Target, an Rrf2 family transcriptional regulator from Thermotogaceae: MGITVKSEYAFKILLSIGGCGELTSLTKVSQGANVPKEFAEKIVLQLRKAGIVKARRGRKGGYELAKDPSQITAYDIVTAVDELDKIVKCDPDICNCDDRESCVIKNMIWDRLMSCIKETLMSVTLRDLLAACGREDT

Starting design, a 94-residue minibinder: SREYINELIEAMKLYLELMKKILKNRNEGLSEEEKKELNELSDRIFMVYVDAEEEGEVDDEEFKELAKEMIEIGKKYPEFSEIVKLLERFLKNQ

Predicted complex (target, then binder):
Amino acid sequence: MGITVKSEYAFKILLSIGGCGELTSLTKVSQGANVPKEFAEKIVLQLRKAGIVKARRGRKGGYELAKDPSQITAYDIVTAVDELDKIVKCDPDICNCDDRESCVIKNMIWDRLMSCIKETLMSVTLRDLLAACGREDT
Amino acid sequence: SREYINELIEAMKLYLELMKKILKNRNEGLSEEEKKELNELSDRIFMVYVDAEEEGEVDDEEFKELAKEMIEIGKKYPEFSEIVKLLERFLKNQ
Repeated sequence: MGITVKSEYAFKILLSIGGCGELTSLTKVSQGANVPKEFAEKIVLQLRKAGIVKARRGRKGGYELAKDPSQITAYDIVTAVDELDKIVKCDPDICNCDDRESCVIKNMIWDRLMSCIKETLMSVTLRDLLAACGREDT
Repeated sequence: SREYINELIEAMKLYLELMKKILKNRNEGLSEEEKKELNELSDRIFMVYVDAEEEGEVDDEEFKELAKEMIEIGKKYPEFSEIVKLLERFLKNQ
């Protein structure tokens, strides 16, 4: 599984919510992010469970960021909606390694690749993305 | 109670499913005003439904207000006739 279209939708949704500066309804989030509403429903739930967005109920309710966008990394976003650790599948039923913990391929290639991916994602914040798109209100 | 909350959750879920079918199946038969009305109600129901399902809580006054709007709008569409009756029973049991 790894990184899927769910991550792309999550980034688009958060750019829409974070760029608004006020509570944004699900319909407006879907339209602003150009994400089908049924997918936006699922992604917003995942982002809420991860503590990235919060909801306010009522006639003037909607969604907003749960914390400052500088505190939301791309790693937080991707892991909220996707299984990042599944980019590399080391299945014991398929892999006939003598000792999986000392597997040369895992130790020399996969672990290093995953570290680079994690470091890259942790280095980019939602604030960085908003600034690059010109959507930050400040 | 938990059984009451579960009944509210199922009612909201059914209403949302019917709304999706109306918006999908009647696309040329709905005005932009009707689509906006249905979408705005859908957004409100979804937020209450998610909180009820995940936290097991429903604010009685908020649900009462939402149910009244669901009934009012639902009477405009025959697809909602059965759920409207169910919602009316919920309000009378309050």

The target site comprises helical residues (L26, T27, K37, E38, E41, L45, R48), strand residues (A55, R56, G62, Y63), the loop residue S25 and a basic loop running from R57 to G61. The starting binder meets it mainly through helix 2. All structures and binding effects described here are computed rather than measured. Substitutions always refer to the binder, and each trial modifies the current lead, initially the starting design.

## Trial 1: Helix 4

K85R replaces a lysine that has no stable contact with the target. With this substitution, predicted affinity stays about the same, and the lead is unchanged. The arginine also finds no lasting partner, which probably explains the tie.

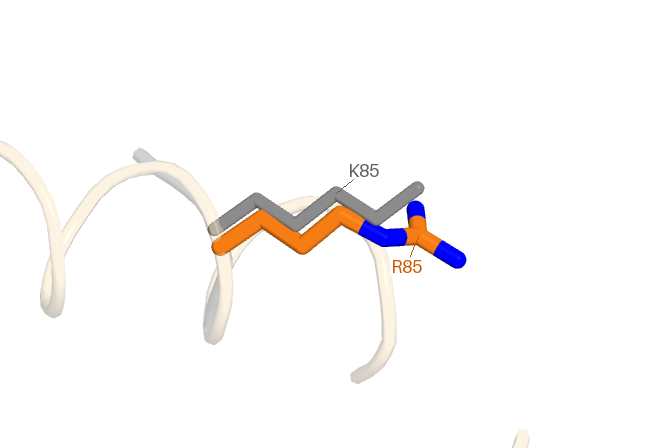
K85R, with no target residue near enough to draw; close-ups show old side chains in gray, new ones in orange and target residues in blue. Each close-up shows one of several predicted models, with close polar atoms joined by dashes; the description keeps to bonds found in a majority of the models.

## Trial 2: Helices 2 and 3

In S42K+F46L+D51E+E62Y, the original S42 grazes target K37, and F46 rests against target L26, E41 and L45. D51 forms salt bridges with target R48 and R57, and E62 with R57. Predicted binding is far worse than the current lead's, and the variant is dropped. It cannot be placed reliably on the target, so contacts cannot identify the cause.

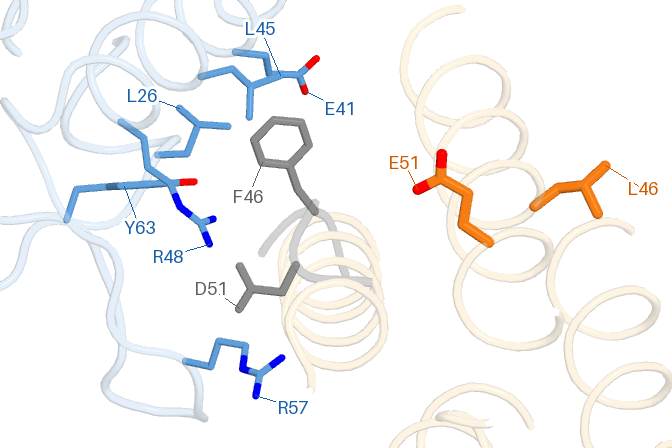
D51E and F46L, overlaid on the earlier pose near target L26, E41, L45, R48 and R57.

## Trial 3: Early helix 2

E32K+L41V changes two residues that do not consistently reach the target. Computationally, the variant binds comparably to the current lead and is not kept. Neither new side chain engages the target, and small contact shifts elsewhere seem to balance out.

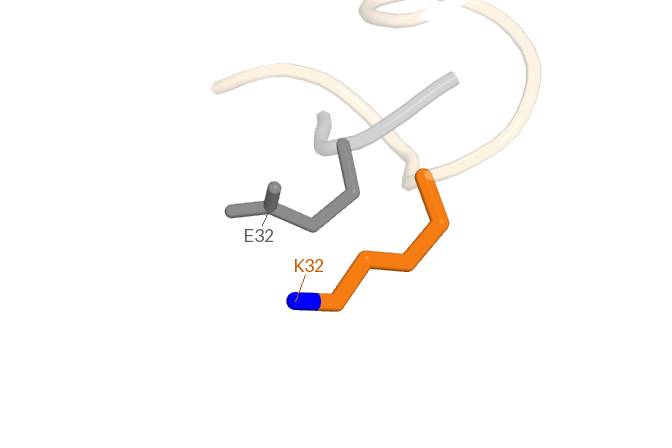
E32K, with no target residue near enough to draw.

## Trial 4: Adjacent charges

D43Q+R44Q neutralizes two helix 2 residues. D43 hydrogen-bonds to the backbone and side chain of target T27 and pairs with K37, while R44 lies against the like-charged target R59. The variant likely loses heavily on binding and is discarded. No dependable pose emerges, but disruption of the aspartate's polar network is a plausible cause.

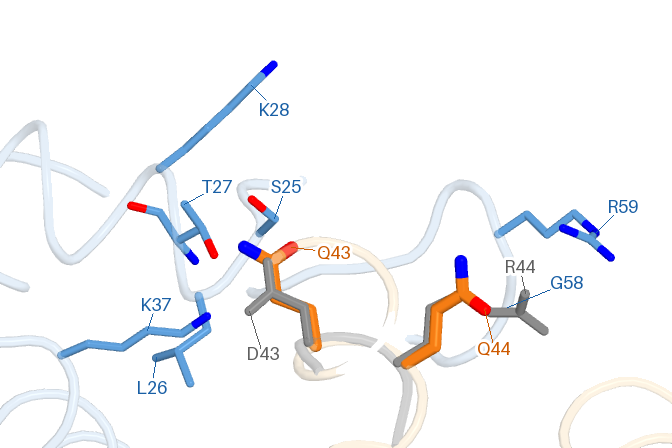
D43Q+R44Q, overlaid on the earlier pose near target L26, T27, K37 and R59.

## Trial 5: Middle and late helix 2

R44K+E54A alters the arginine beside target R59 and a glutamate that skims target L45 and K49. This sequence is predicted to bind about as tightly as the current lead, which stays. A54 packs against target R48 and K49, but K44 has no stable partner and D43 loses its hydrogen bond to the target T27 backbone. The gains and losses may cancel.

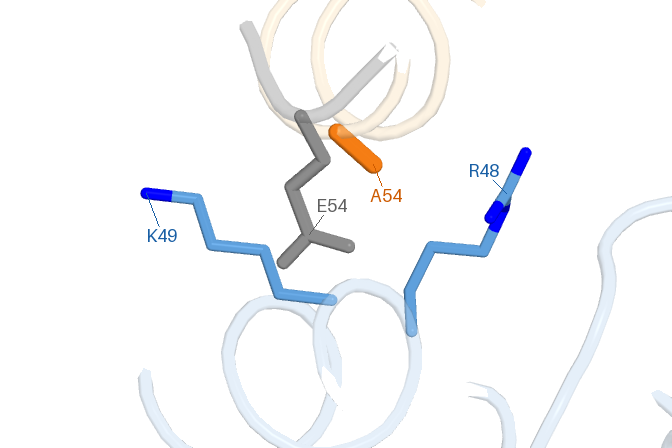
E54A near target R48 and K49, with the old binder overlaid on the new pose.

## Trial 6: A loop and helix 2

G29E+R44W replaces a loop glycine without target contacts and the same arginine beside target R59. The result is a tighter predicted binder, which becomes the current lead. W44 lies against target G58 and R59, while E29 makes no contact. Elsewhere, binder Y4 and E7 engage target R57, and binder E40 pairs with target K60. The indole plausibly exchanges charge repulsion for broad packing on the loop, although neither substitution is tested alone.

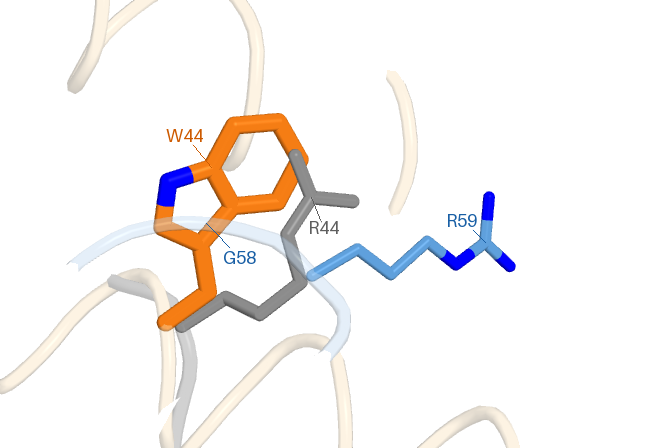
R44W beside target G58 and R59.

## Trial 7: Acid to amide

D43N removes the charge from the aspartate that bonds to target T27 and K37, while nearly preserving its shape. Affinity is expected to fall, so D43 is retained. N43 still hydrogen-bonds to both residues, but the salt bridge and the bond to the T27 backbone disappear. This single substitution suggests that the carboxylate matters, since it can accept several hydrogen bonds while complementing a lysine.

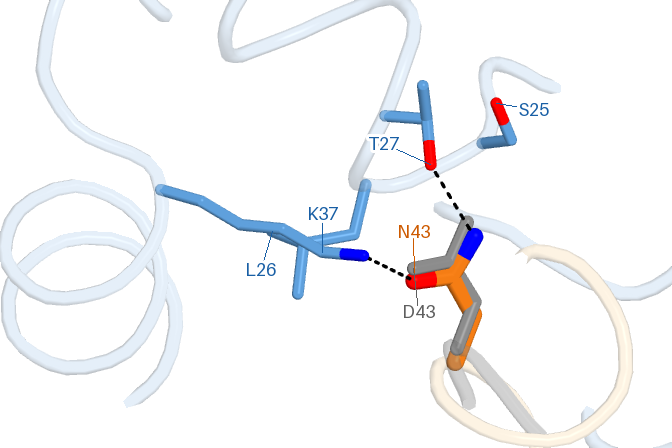
D43N among target S25, L26, T27 and K37.

## Trial 8: Charges on two helices

E37K+R89I changes a helix 2 glutamate at the fringe of target R59 and a helix 4 arginine that bridges target E38 and E41. Modelled binding is worse than the current lead's, and neither change is kept. Neither replacement holds a target contact. The lost salt bridges are a likely cause, though a new positive charge near target R59 may contribute.

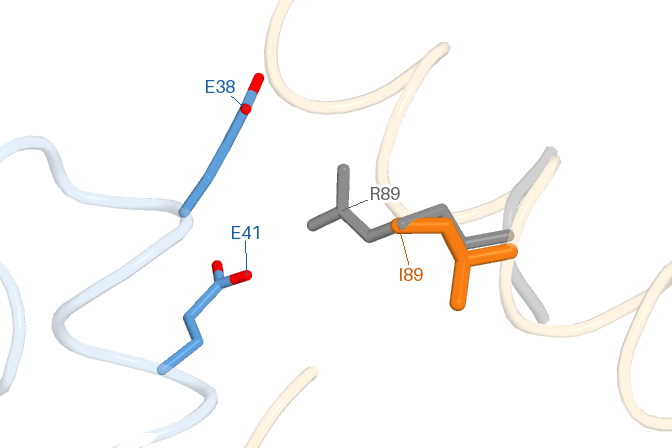
R89I opposite target E38 and E41.

## Trial 9: Larger side chains

E40R+F46W replaces the salt-bridge partner of target K60 and the phenylalanine on target L26, E41 and L45. In the computation, the variant binds less well than the current lead and is set aside. R40 hydrogen-bonds to the backbone of target R59 but brings like charges together and gives up K60. W46 no longer reaches target L45. Either change could account for the decline.

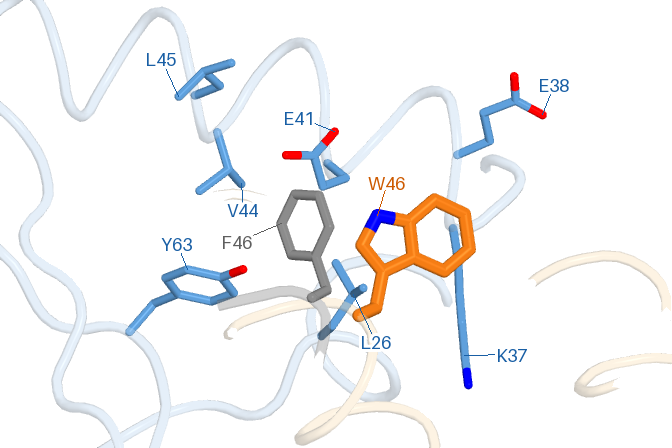
F46W with surrounding target residues, including L26, E41, L45 and Y63.

## Trial 10: Position 85 again

K85R is now made in the lead carrying G29E+R44W, where the lysine still lacks a stable partner. It likely wins on binding and is carried forward. R85 packs against target E38 and forms a salt bridge with target E41. Given the tie in trial 1, the benefit appears to depend on context: the intervening substitutions may position helix 4 so that arginine can reach these acids.

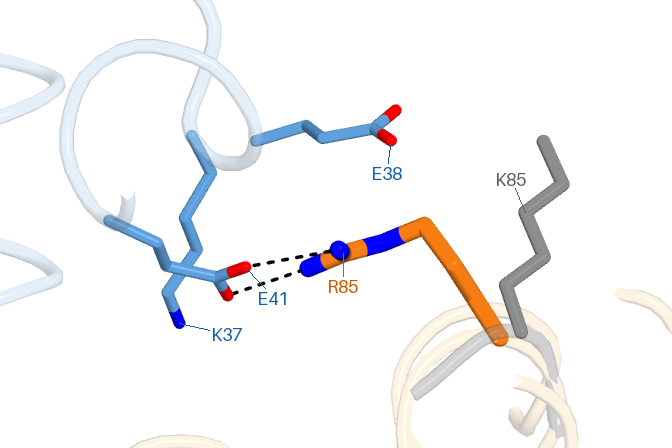
K85R near target K37, E38 and E41.

## Trial 11: The middle of helix 2

D43H+M47N+V48D+V50Q alters the aspartate at target T27 and K37 along with three nonpolar residues. M47 touches target G61, G62 and Y63, V48 touches target R57, and V50 touches target L45. The sequence is predicted to bind far more loosely and is rejected. Its placement is uncertain, but losing the carboxylate while making a packing surface polar would plausibly be costly.

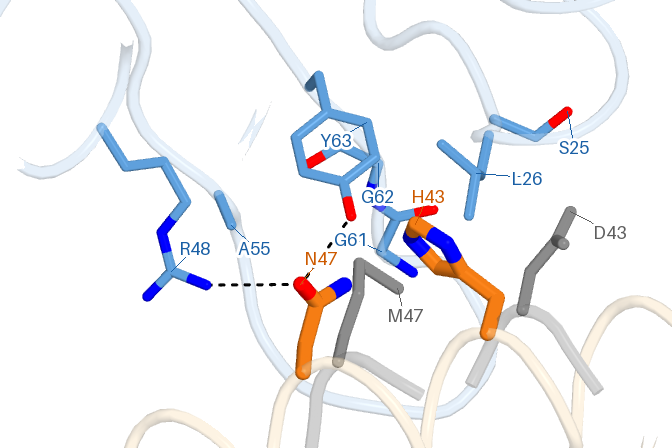
M47N and D43H near target L26, R48, A55, G61, G62 and Y63.

## Trial 12: A loop proline

N27P changes a loop residue with no persistent target contact. The modelled binder is about as tight as the current lead, which is retained. The proline also stays out of the interface, consistent with the tie.

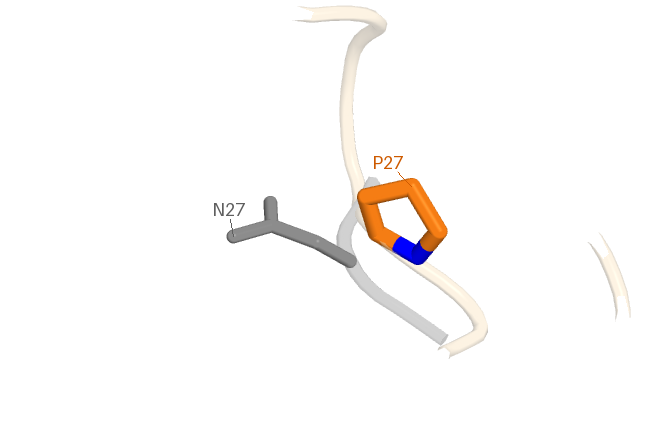
N27P, with no target residue near enough to draw.

## Trial 13: Helices 2 and 4

In L41V+F46V+V50P+R89K, the outgoing L41 touches target R59, F46 covers target L26, E41 and L45, V50 meets target L45, and R89 pairs with target E38. Predicted affinity increases, and all four substitutions enter the lead. V41 only brushes target R59, V46 keeps target L26 and E41, P50 keeps target L45, and K89 pairs with target E41. Binder E7 gains a hydrogen bond to the target G58 backbone, while binder L14 and E40 now pack against target R59. Smaller side chains may let the binder settle against the loop, but no single substitution can be credited.

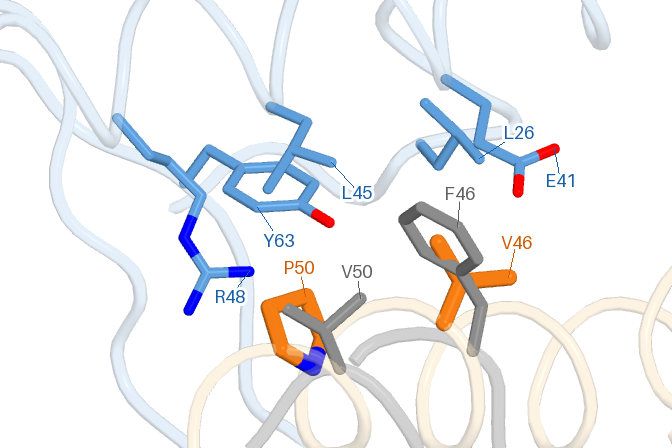
F46V and V50P near target L26, E41, L45, R48 and Y63.

## Trial 14: Across the interface

In N39V+W44L+D51E+R85E, N39 only grazes target T27 and K37, whereas W44 covers target G58 and R59. D51 pairs with target R48 and R57, and R85 with target E38. Computed binding is far worse than the current lead's, and the variant is dropped. Without a reliable pose, reduced loop packing and repulsion from target E38 remain conjectures.

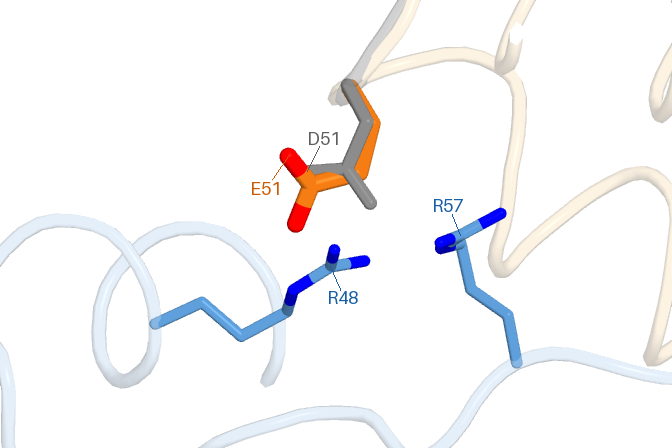
D51E, overlaid on the earlier pose beside target R48 and R57.

## Trial 15: Helices 1 and 4

In E3D+Y4Q+L14V+R85Q, the original E3 and Y4 engage target R57, L14 touches target R59, and R85 pairs with target E38. Computationally, the variant binds much less well than the current lead and is not adopted. D3 and Q85 lose their partners, and Q4 and V14 make only glancing contact. The combined loss suggests that the helices flanking helix 2 contribute substantially.

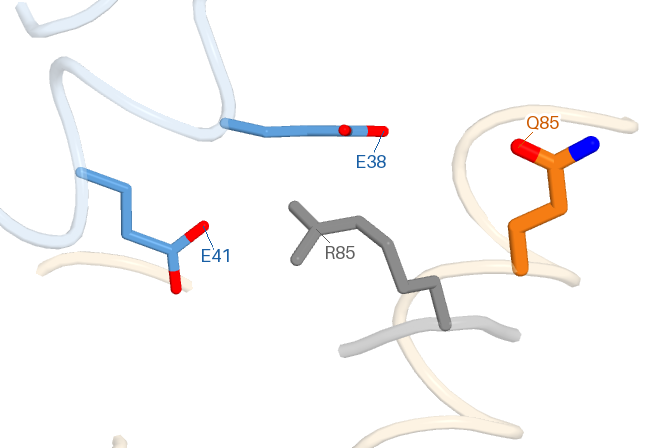
R85Q opposite target E38 and E41.

## Trial 16: Two salt-bridging residues

E40K+R85I replaces the glutamate paired with target R59 and K60 and the arginine paired with target E38. The variant likely loses on binding by a wide margin, so the lead stands. Neither new residue holds a contact, and binder K89 also loses target E41. Weaker charge complementarity at both patches is the probable reason.

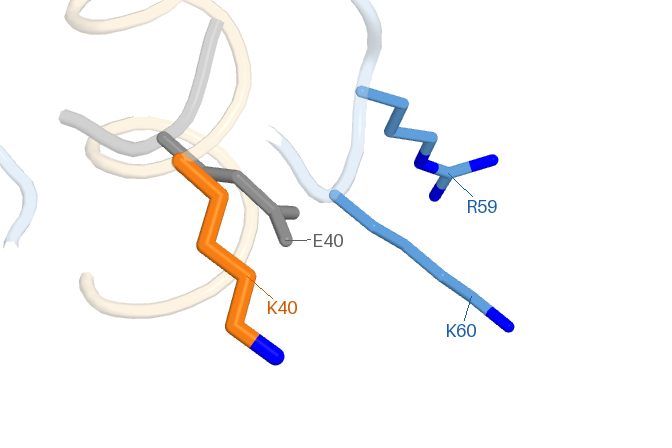
E40K beside target R59 and K60.

## Trial 17: Three acids and a valine

E37I+V46A+D51E+E82R changes the valine on target L26 and E41 and three acids. Binder E37 pairs with target R59, D51 with target R48 and R57, and E82 with target K37. The result is a far looser predicted binder, and it is discarded. No trustworthy pose is available to explain this, though lost salt bridges and reduced packing are both plausible.

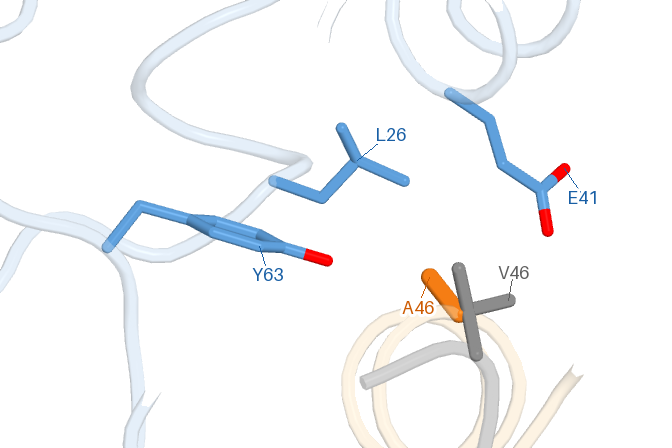
V46A near target L26, E41 and Y63.

## The final design and the target's preferences

The best design comes from trial 13 and carries G29E+L41V+R44W+F46V+V50P+K85R+R89K. Its interface is confidently modelled, and its predicted binding is far better than that of the starting design.

Final sequence: SREYINELIEAMKLYLELMKKILKNRNEELSEEEKKELNEVSDWIVMVYPDAEEEGEVDDEEFKELAKEMIEIGKKYPEFSEIVRLLEKFLKNQ

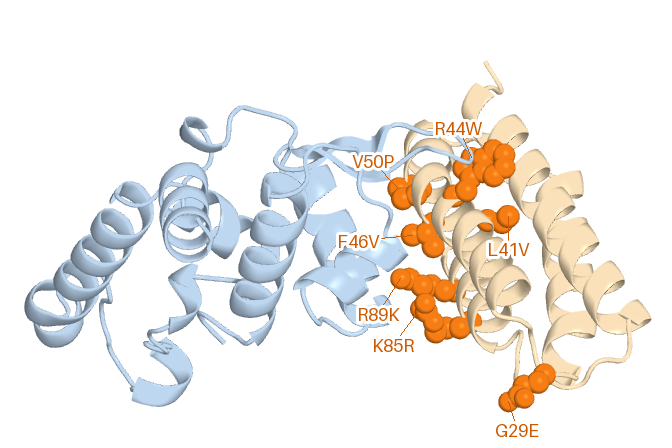
The final complex, with the target in pale blue, the binder in pale orange and side chains that differ from the start as orange spheres.

The predictions favor a helix 2 that combines precise polar contacts with nonpolar packing. Aspartate at binder position 43, facing target T27 and K37, has direct support, because even asparagine lowers predicted affinity. The favored packing surface places W44 on target G58 and R59, M47 against target A55 and G61 to Y63, and V48 on target R57. Compact V46 and P50 cover target L26 and L45, although they are supported only as part of a combination.

Around this center, the predictions favor complementary charges. Binder E3, E7, E37, E40 and D51 meet target R48, R57, R59 and K60, with binder Y4 and L14 adding packing. On helix 4, E82 meets target K37, while R85 and K89 meet target E38 and E41. Arginine at position 85 helps only where it reaches those acids.

The changes to avoid, on these predictions, are neutralizing or reversing the paired charges, making the helix 2 packing surface polar, and trimming the helix 1 contacts. D51E also warrants caution: every variant containing it is predicted to bind far worse, although it is never tested alone.